Side-chain changes in a minibinder for a glyoxalase-like protein

The target is a glyoxalase-like domain-containing protein: MHRSRLFGMLVDTPATEAGAAVSFWTAALGGSARQDPDEPEYTRVADVVPGVAVVVQAVDDRPRIHLDIETDDVEAETARLLGFGAQLVEDRGGHRILRAPGGHLVCVVPVQSSPELFAGDSRVWS

The starting minibinder: MMTAEELQAEINEKYAELEENPDMDEDGLRSMMARLRELVDEIDDWLDYHHHHGHHGAAAEASELRYSARIVKFQVRRALAALAAQ

All structures and effects here are computed rather than measured, with each outcome drawn from a comparison of modelled interfaces.

1. What does N12Y/K73E do to the starting design, our first template? Prediction: the variant is far less likely to bind. In the template, binder Asn12 hydrogen-bonds to the backbone of target Arg92, and binder Lys73 forms salt bridges with target Asp38 and Glu39. The variant cannot be placed reliably. Repulsion between Glu73 and those acids is plausible, but either change could be responsible.

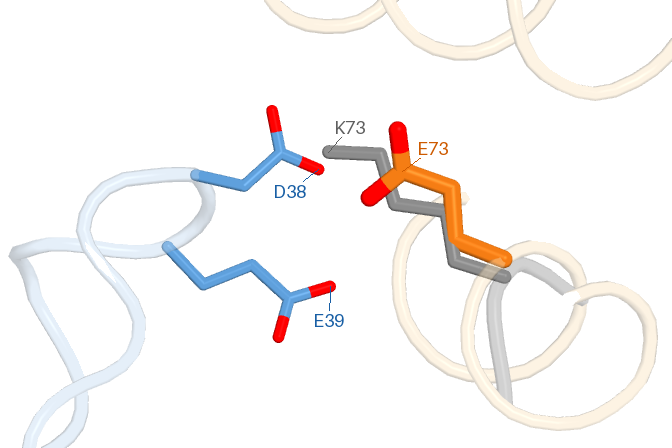
K73E overlaid on the template's pose, with the old side chain gray, the new one orange, and target Asp38 and Glu39 blue. The close-ups each come from a single predicted structure, whose polar contacts are dashed; the text follows the consensus of the predictions, so the two can differ.

2. How does I71Y fare? Prediction: it is computed to be highly unfavorable. Ile71, on the binder's third helix, rests against target His95, Val109 and Pro110. With tyrosine, the model finds no dependable binding arrangement, perhaps because the ring is too large for this spot.

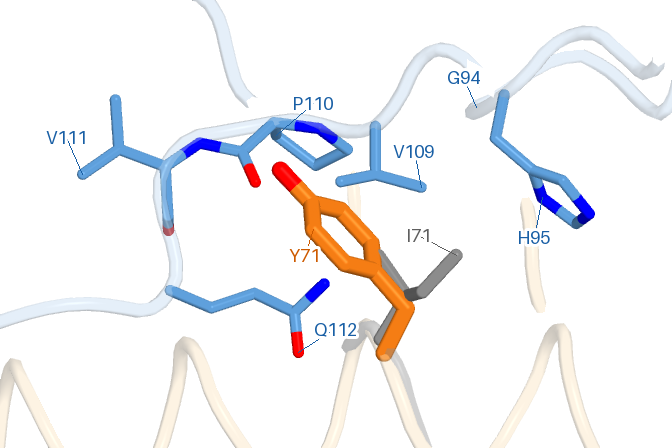
I71Y overlaid on the template's pose, near target His95, Val109 and Pro110.

3. What about Y67M/F74R, on the same helix? Prediction: this is expected to be a stronger binder, and it becomes the template. Binder Met67 keeps tyrosine's contacts with target His95 and Cys107 but gives up Tyr42, Val109 and a hydrogen bond to Asp68. Binder Arg74 touches target Gln112 as phenylalanine does, adding a hydrogen bond to it and a salt bridge with Glu39. Arginine seems suited to these polar neighbors, though neither change is tested alone.

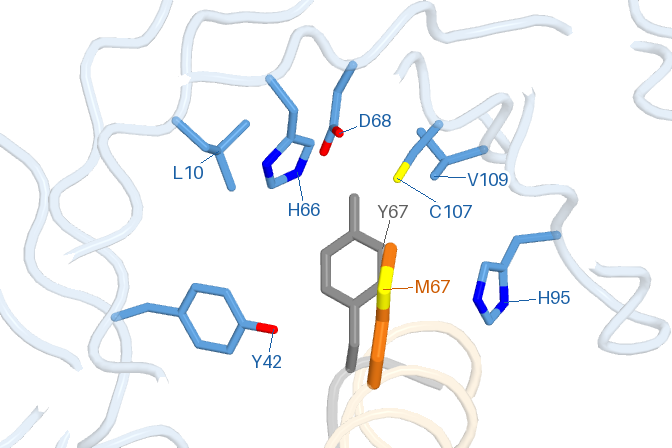
Y67M among target Tyr42, Asp68, His95, Cys107 and Val109.

4. What follows from E64F? Prediction: the change is computed to be favorable and joins the template. Binder Glu64 lies against target Arg92 but also near Glu90, another negative charge. Phenylalanine packs against both and reaches target Ile97, while binder Glu61 no longer sits close to Glu90. Less repulsion and broader packing probably both contribute.

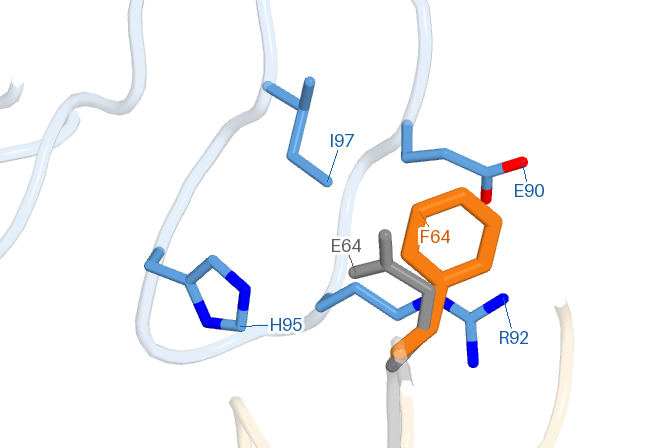
E64F beside target Glu90, Arg92, His95 and Ile97.

5. One helical turn away, what does E61A do? Prediction: a weaker binder is expected. Binder Glu61 forms a salt bridge with target Arg92, whereas alanine makes no lasting contact. The bridges from binder Arg66 and Arg70 to target Glu41 also disappear, so lost charge pairing is the likely cost.

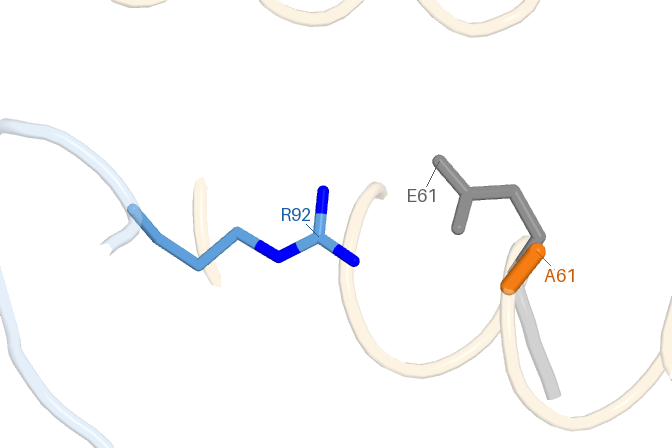
E61A next to target Arg92.

6. How does R37E, on the second helix, compare? Prediction: by the model, it is less likely to bind. A salt bridge with target Asp38 gives way to two neighboring negative charges, and binder Lys73 loses its hold on Asp38 too. This acidic target loop apparently disfavors another acid.

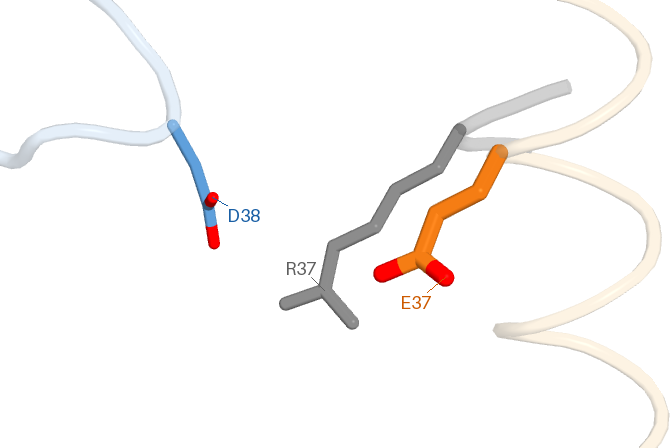
R37E next to target Asp38.

7. What happens with E19R/I71V/K73M? Prediction: the combination is computed to be favorable, and all three changes enter the template. Binder position 19 has no stable target contact before or after. Binder Val71 keeps target His95 and Pro110 but lets go of Val109, and binder Met73 lies against target Asp38 in place of lysine's salt bridge and hydrogen bond. Elsewhere, binder Ser68 and Arg70 gain hydrogen bonds to the target backbone, while Met67 loses packing. No single change can be credited.

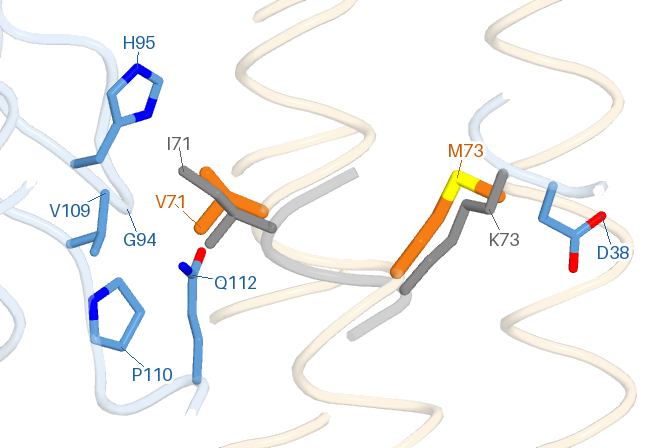
I71V/K73M with target Asp38, His95, Val109 and Pro110.

8. On the first helix, what is the effect of Y15E? Prediction: this variant is expected to be a weaker binder. Both side chains touch target Gly94, but with glutamate, binder Ser68 and Arg78 lose hydrogen bonds to the backbone of target Arg92 and Val111, respectively. The flat ring may seat the binder better against the glycine.

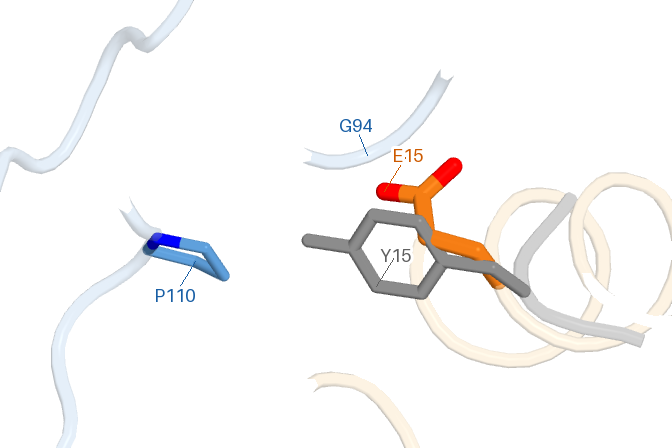
Y15E near target Gly94 and Pro110.

9. And N12D, on that same helix? Prediction: it is computed to be roughly neutral, so the template stays. Either residue only grazes target Arg92, Gly93 and Gly94, which may explain the tolerance, although binder Gln8 and Ser68 lose their hydrogen bonds to the Arg92 backbone.

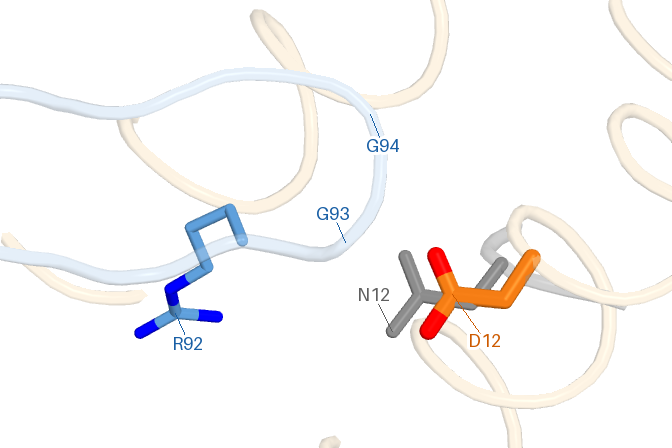
N12D alongside target Arg92, Gly93 and Gly94.

10. Back on the third helix, what does L65Y bring? Prediction: a much weaker binder is expected. Leucine only brushes target Arg92, while tyrosine packs against it and binder Ser68 loses its hydrogen bond there. The ring might disturb the fit, but the contacts do not explain so large an effect.

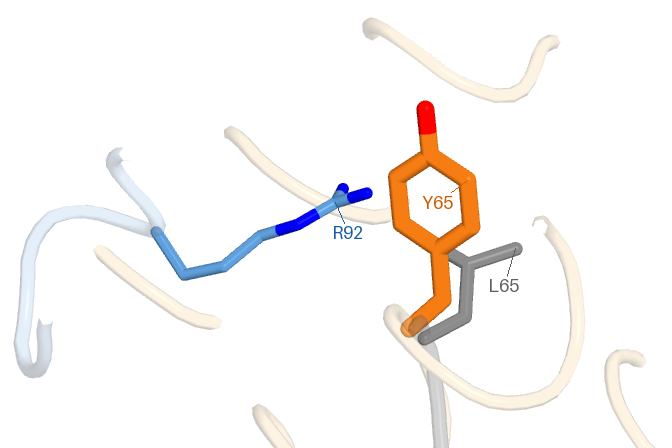
L65Y beside target Arg92.

11. How does the model respond to R70M? Prediction: the change is computed to be strongly unfavorable. Binder Arg70 hydrogen-bonds to the backbone of target Asp38, lies against Glu39 and Tyr42, and pairs with Glu41. Methionine retains only the Glu39 contact, suggesting that a long side chain needs arginine's charged, hydrogen-bonding tip to engage this loop.

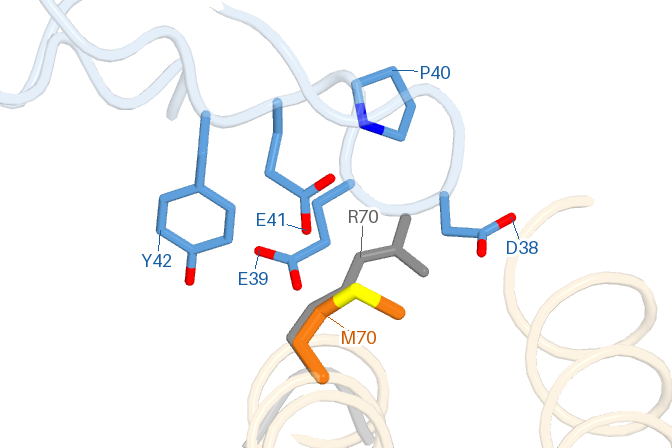
R70M with target Asp38, Glu39, Glu41 and Tyr42.

12. What comes of R78Y? Prediction: the model finds it less likely to bind. Binder Arg78 hydrogen-bonds to the backbone of target Val111 and Ser113 and packs against Val111 and Gln112. Tyrosine trades all that for contact with target Pro115, probably because its rigid ring cannot reproduce arginine's bonding geometry.

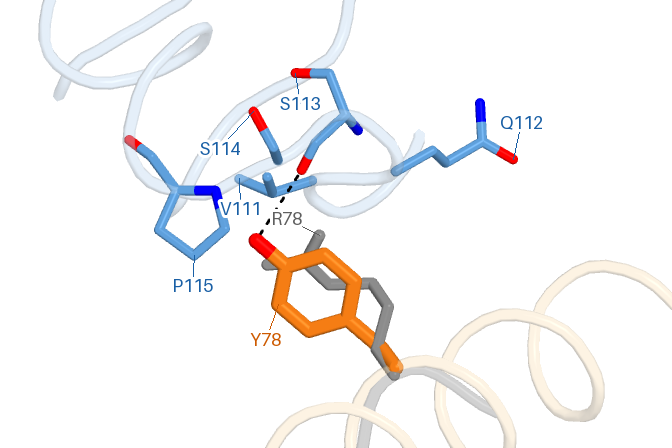
R78Y along target Val111 through Pro115.

13. Where does Q75W lead? Prediction: the variant is expected to be a far weaker binder. Tryptophan still touches target Pro110 but lacks glutamine's hydrogen bond to the Val111 backbone. Binder Met73 and Arg78 also lose packing, so the bulky ring may unsettle the wider interface.

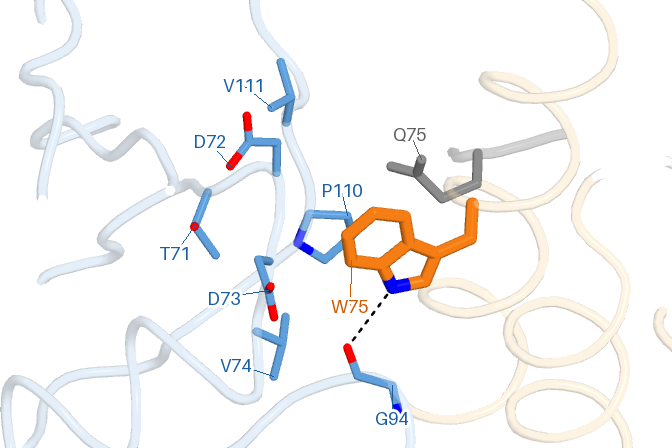
Q75W near target Gly94, Pro110 and Val111.

14. What does the pair L65E/R78N do? Prediction: it is computed to be very unfavorable. Binder position 65 remains on the fringe of target Arg92. Binder Asn78 keeps the hydrogen bond to target Val111 but loses the one to Ser113, along with arginine's packing. Shorter reach is a plausible cause, though this step cannot separate the two changes.

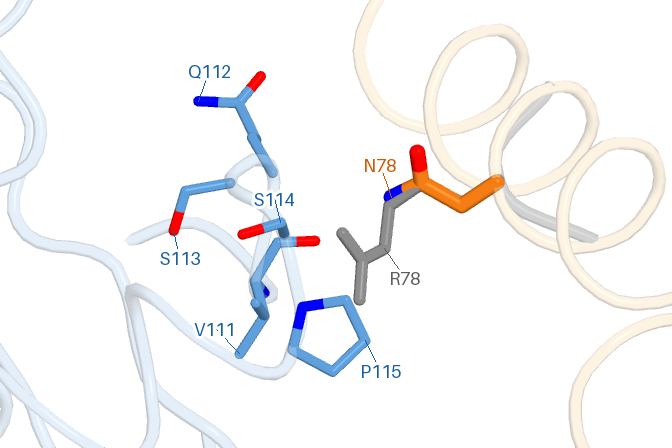
R78N along target Val111 through Pro115.

15. How does V71Y fare in the current template? Prediction: by the model, binding is far less likely. Valine sits against target His95 and Pro110, whereas the tyrosine variant has no trustworthy placement. Together with step 2, this points to limited room at binder position 71.

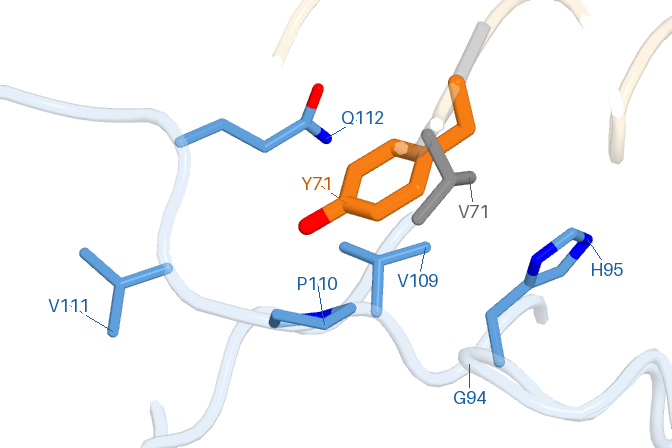
V71Y overlaid on the template's pose, near target His95, Val109 and Pro110.

16. What about L65M? Prediction: it is about as likely to bind as the template, which is kept. Like leucine, methionine only skims target Arg92, though binder Gln8 loses its hydrogen bond to that residue's backbone. A flexible chain of similar size seems easier to accommodate than the ring in step 10.

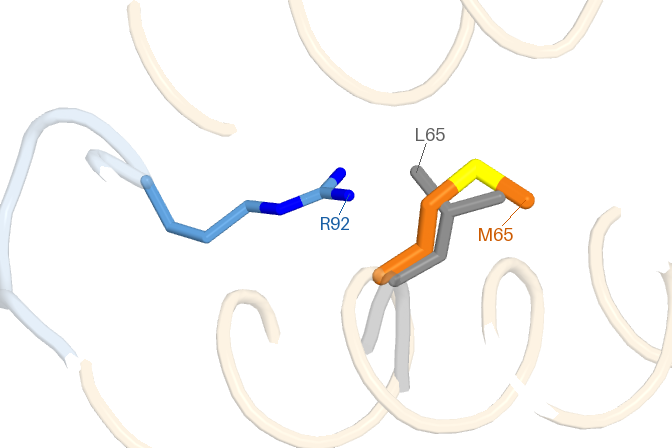
L65M beside target Arg92.

17. What results from E61S/F64Q? Prediction: a weaker binder is expected. Binder Ser61 lacks the salt bridge to target Arg92. Binder Gln64 touches and hydrogen-bonds to Arg92 but gives up phenylalanine's contacts with target Glu90 and Ile97. Steps 4 and 5 suggest that both losses could matter.

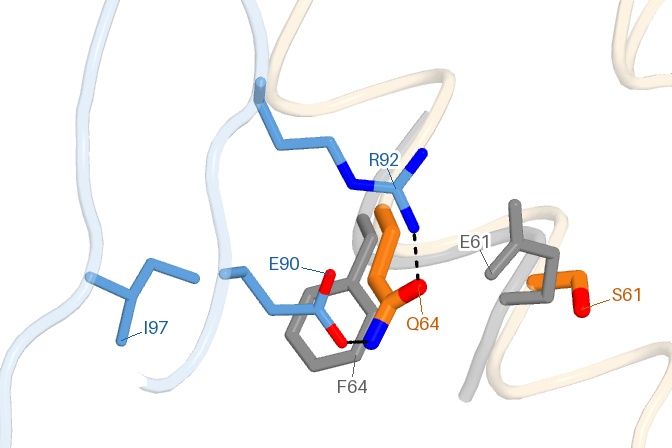
E61S/F64Q with target Glu90, Arg92 and Ile97.

18. How does R66P/M67R/R78K compare? Prediction: it is much less likely to bind, by the model. In the template, binder Arg66 and Met67 meet the target only lightly, while Arg78 holds the backbone of target Val111 and Ser113. No reliable complex emerges for the variant. Proline may disrupt the third helix, but the other changes could also contribute.

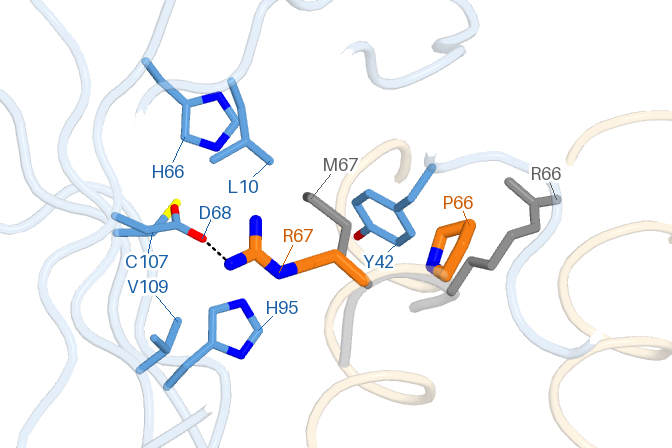
R66P/M67R near target Tyr42, Asp68, His95 and Cys107.

The best design is the template from step 7. It carries E19R/E64F/Y67M/I71V/K73M/F74R and is expected to be a far stronger binder than the starting design.

Its sequence: MMTAEELQAEINEKYAELRENPDMDEDGLRSMMARLRELVDEIDDWLDYHHHHGHHGAAAEASFLRMSARVVMRQVRRALAALAAQ

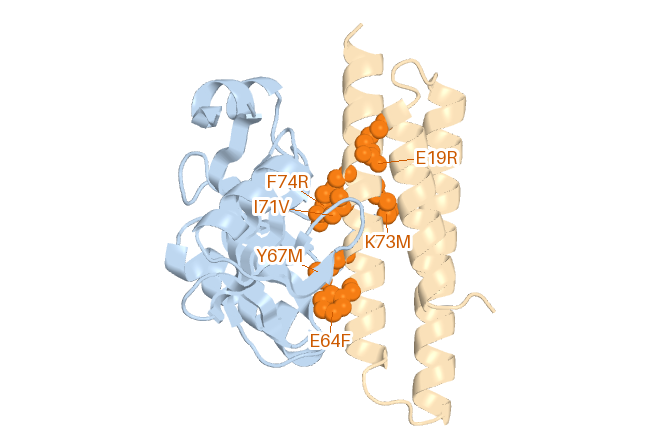
The whole final complex, with the target pale blue, the binder pale orange and side chains that differ from the start as orange spheres.

The predictions favor a binder whose third helix engages three parts of the target. Facing the acidic loop from target Asp36 to Glu41, they favor arginines at binder positions 70, 74 and 77, supported by Arg37 from the second helix. Of these, only positions 37 and 70 are tested individually. Around target Glu90, Arg92 and Ile97, they favor an acid at binder position 61 and a nonpolar ring at 64. Along target Pro110 to Ser113, they favor a compact hydrophobic residue at binder position 71, with Gln75 and Arg78 hydrogen-bonding to the target backbone. On the first helix, Tyr15 is preferred over glutamate against target Gly94.

The same predictions argue against acids facing the acidic loop, large rings at binder positions 65, 71, 75 and 78, and, more tentatively, proline within the third helix. Conservative changes at the lightly engaged binder positions 12 and 65 are computed to make little difference.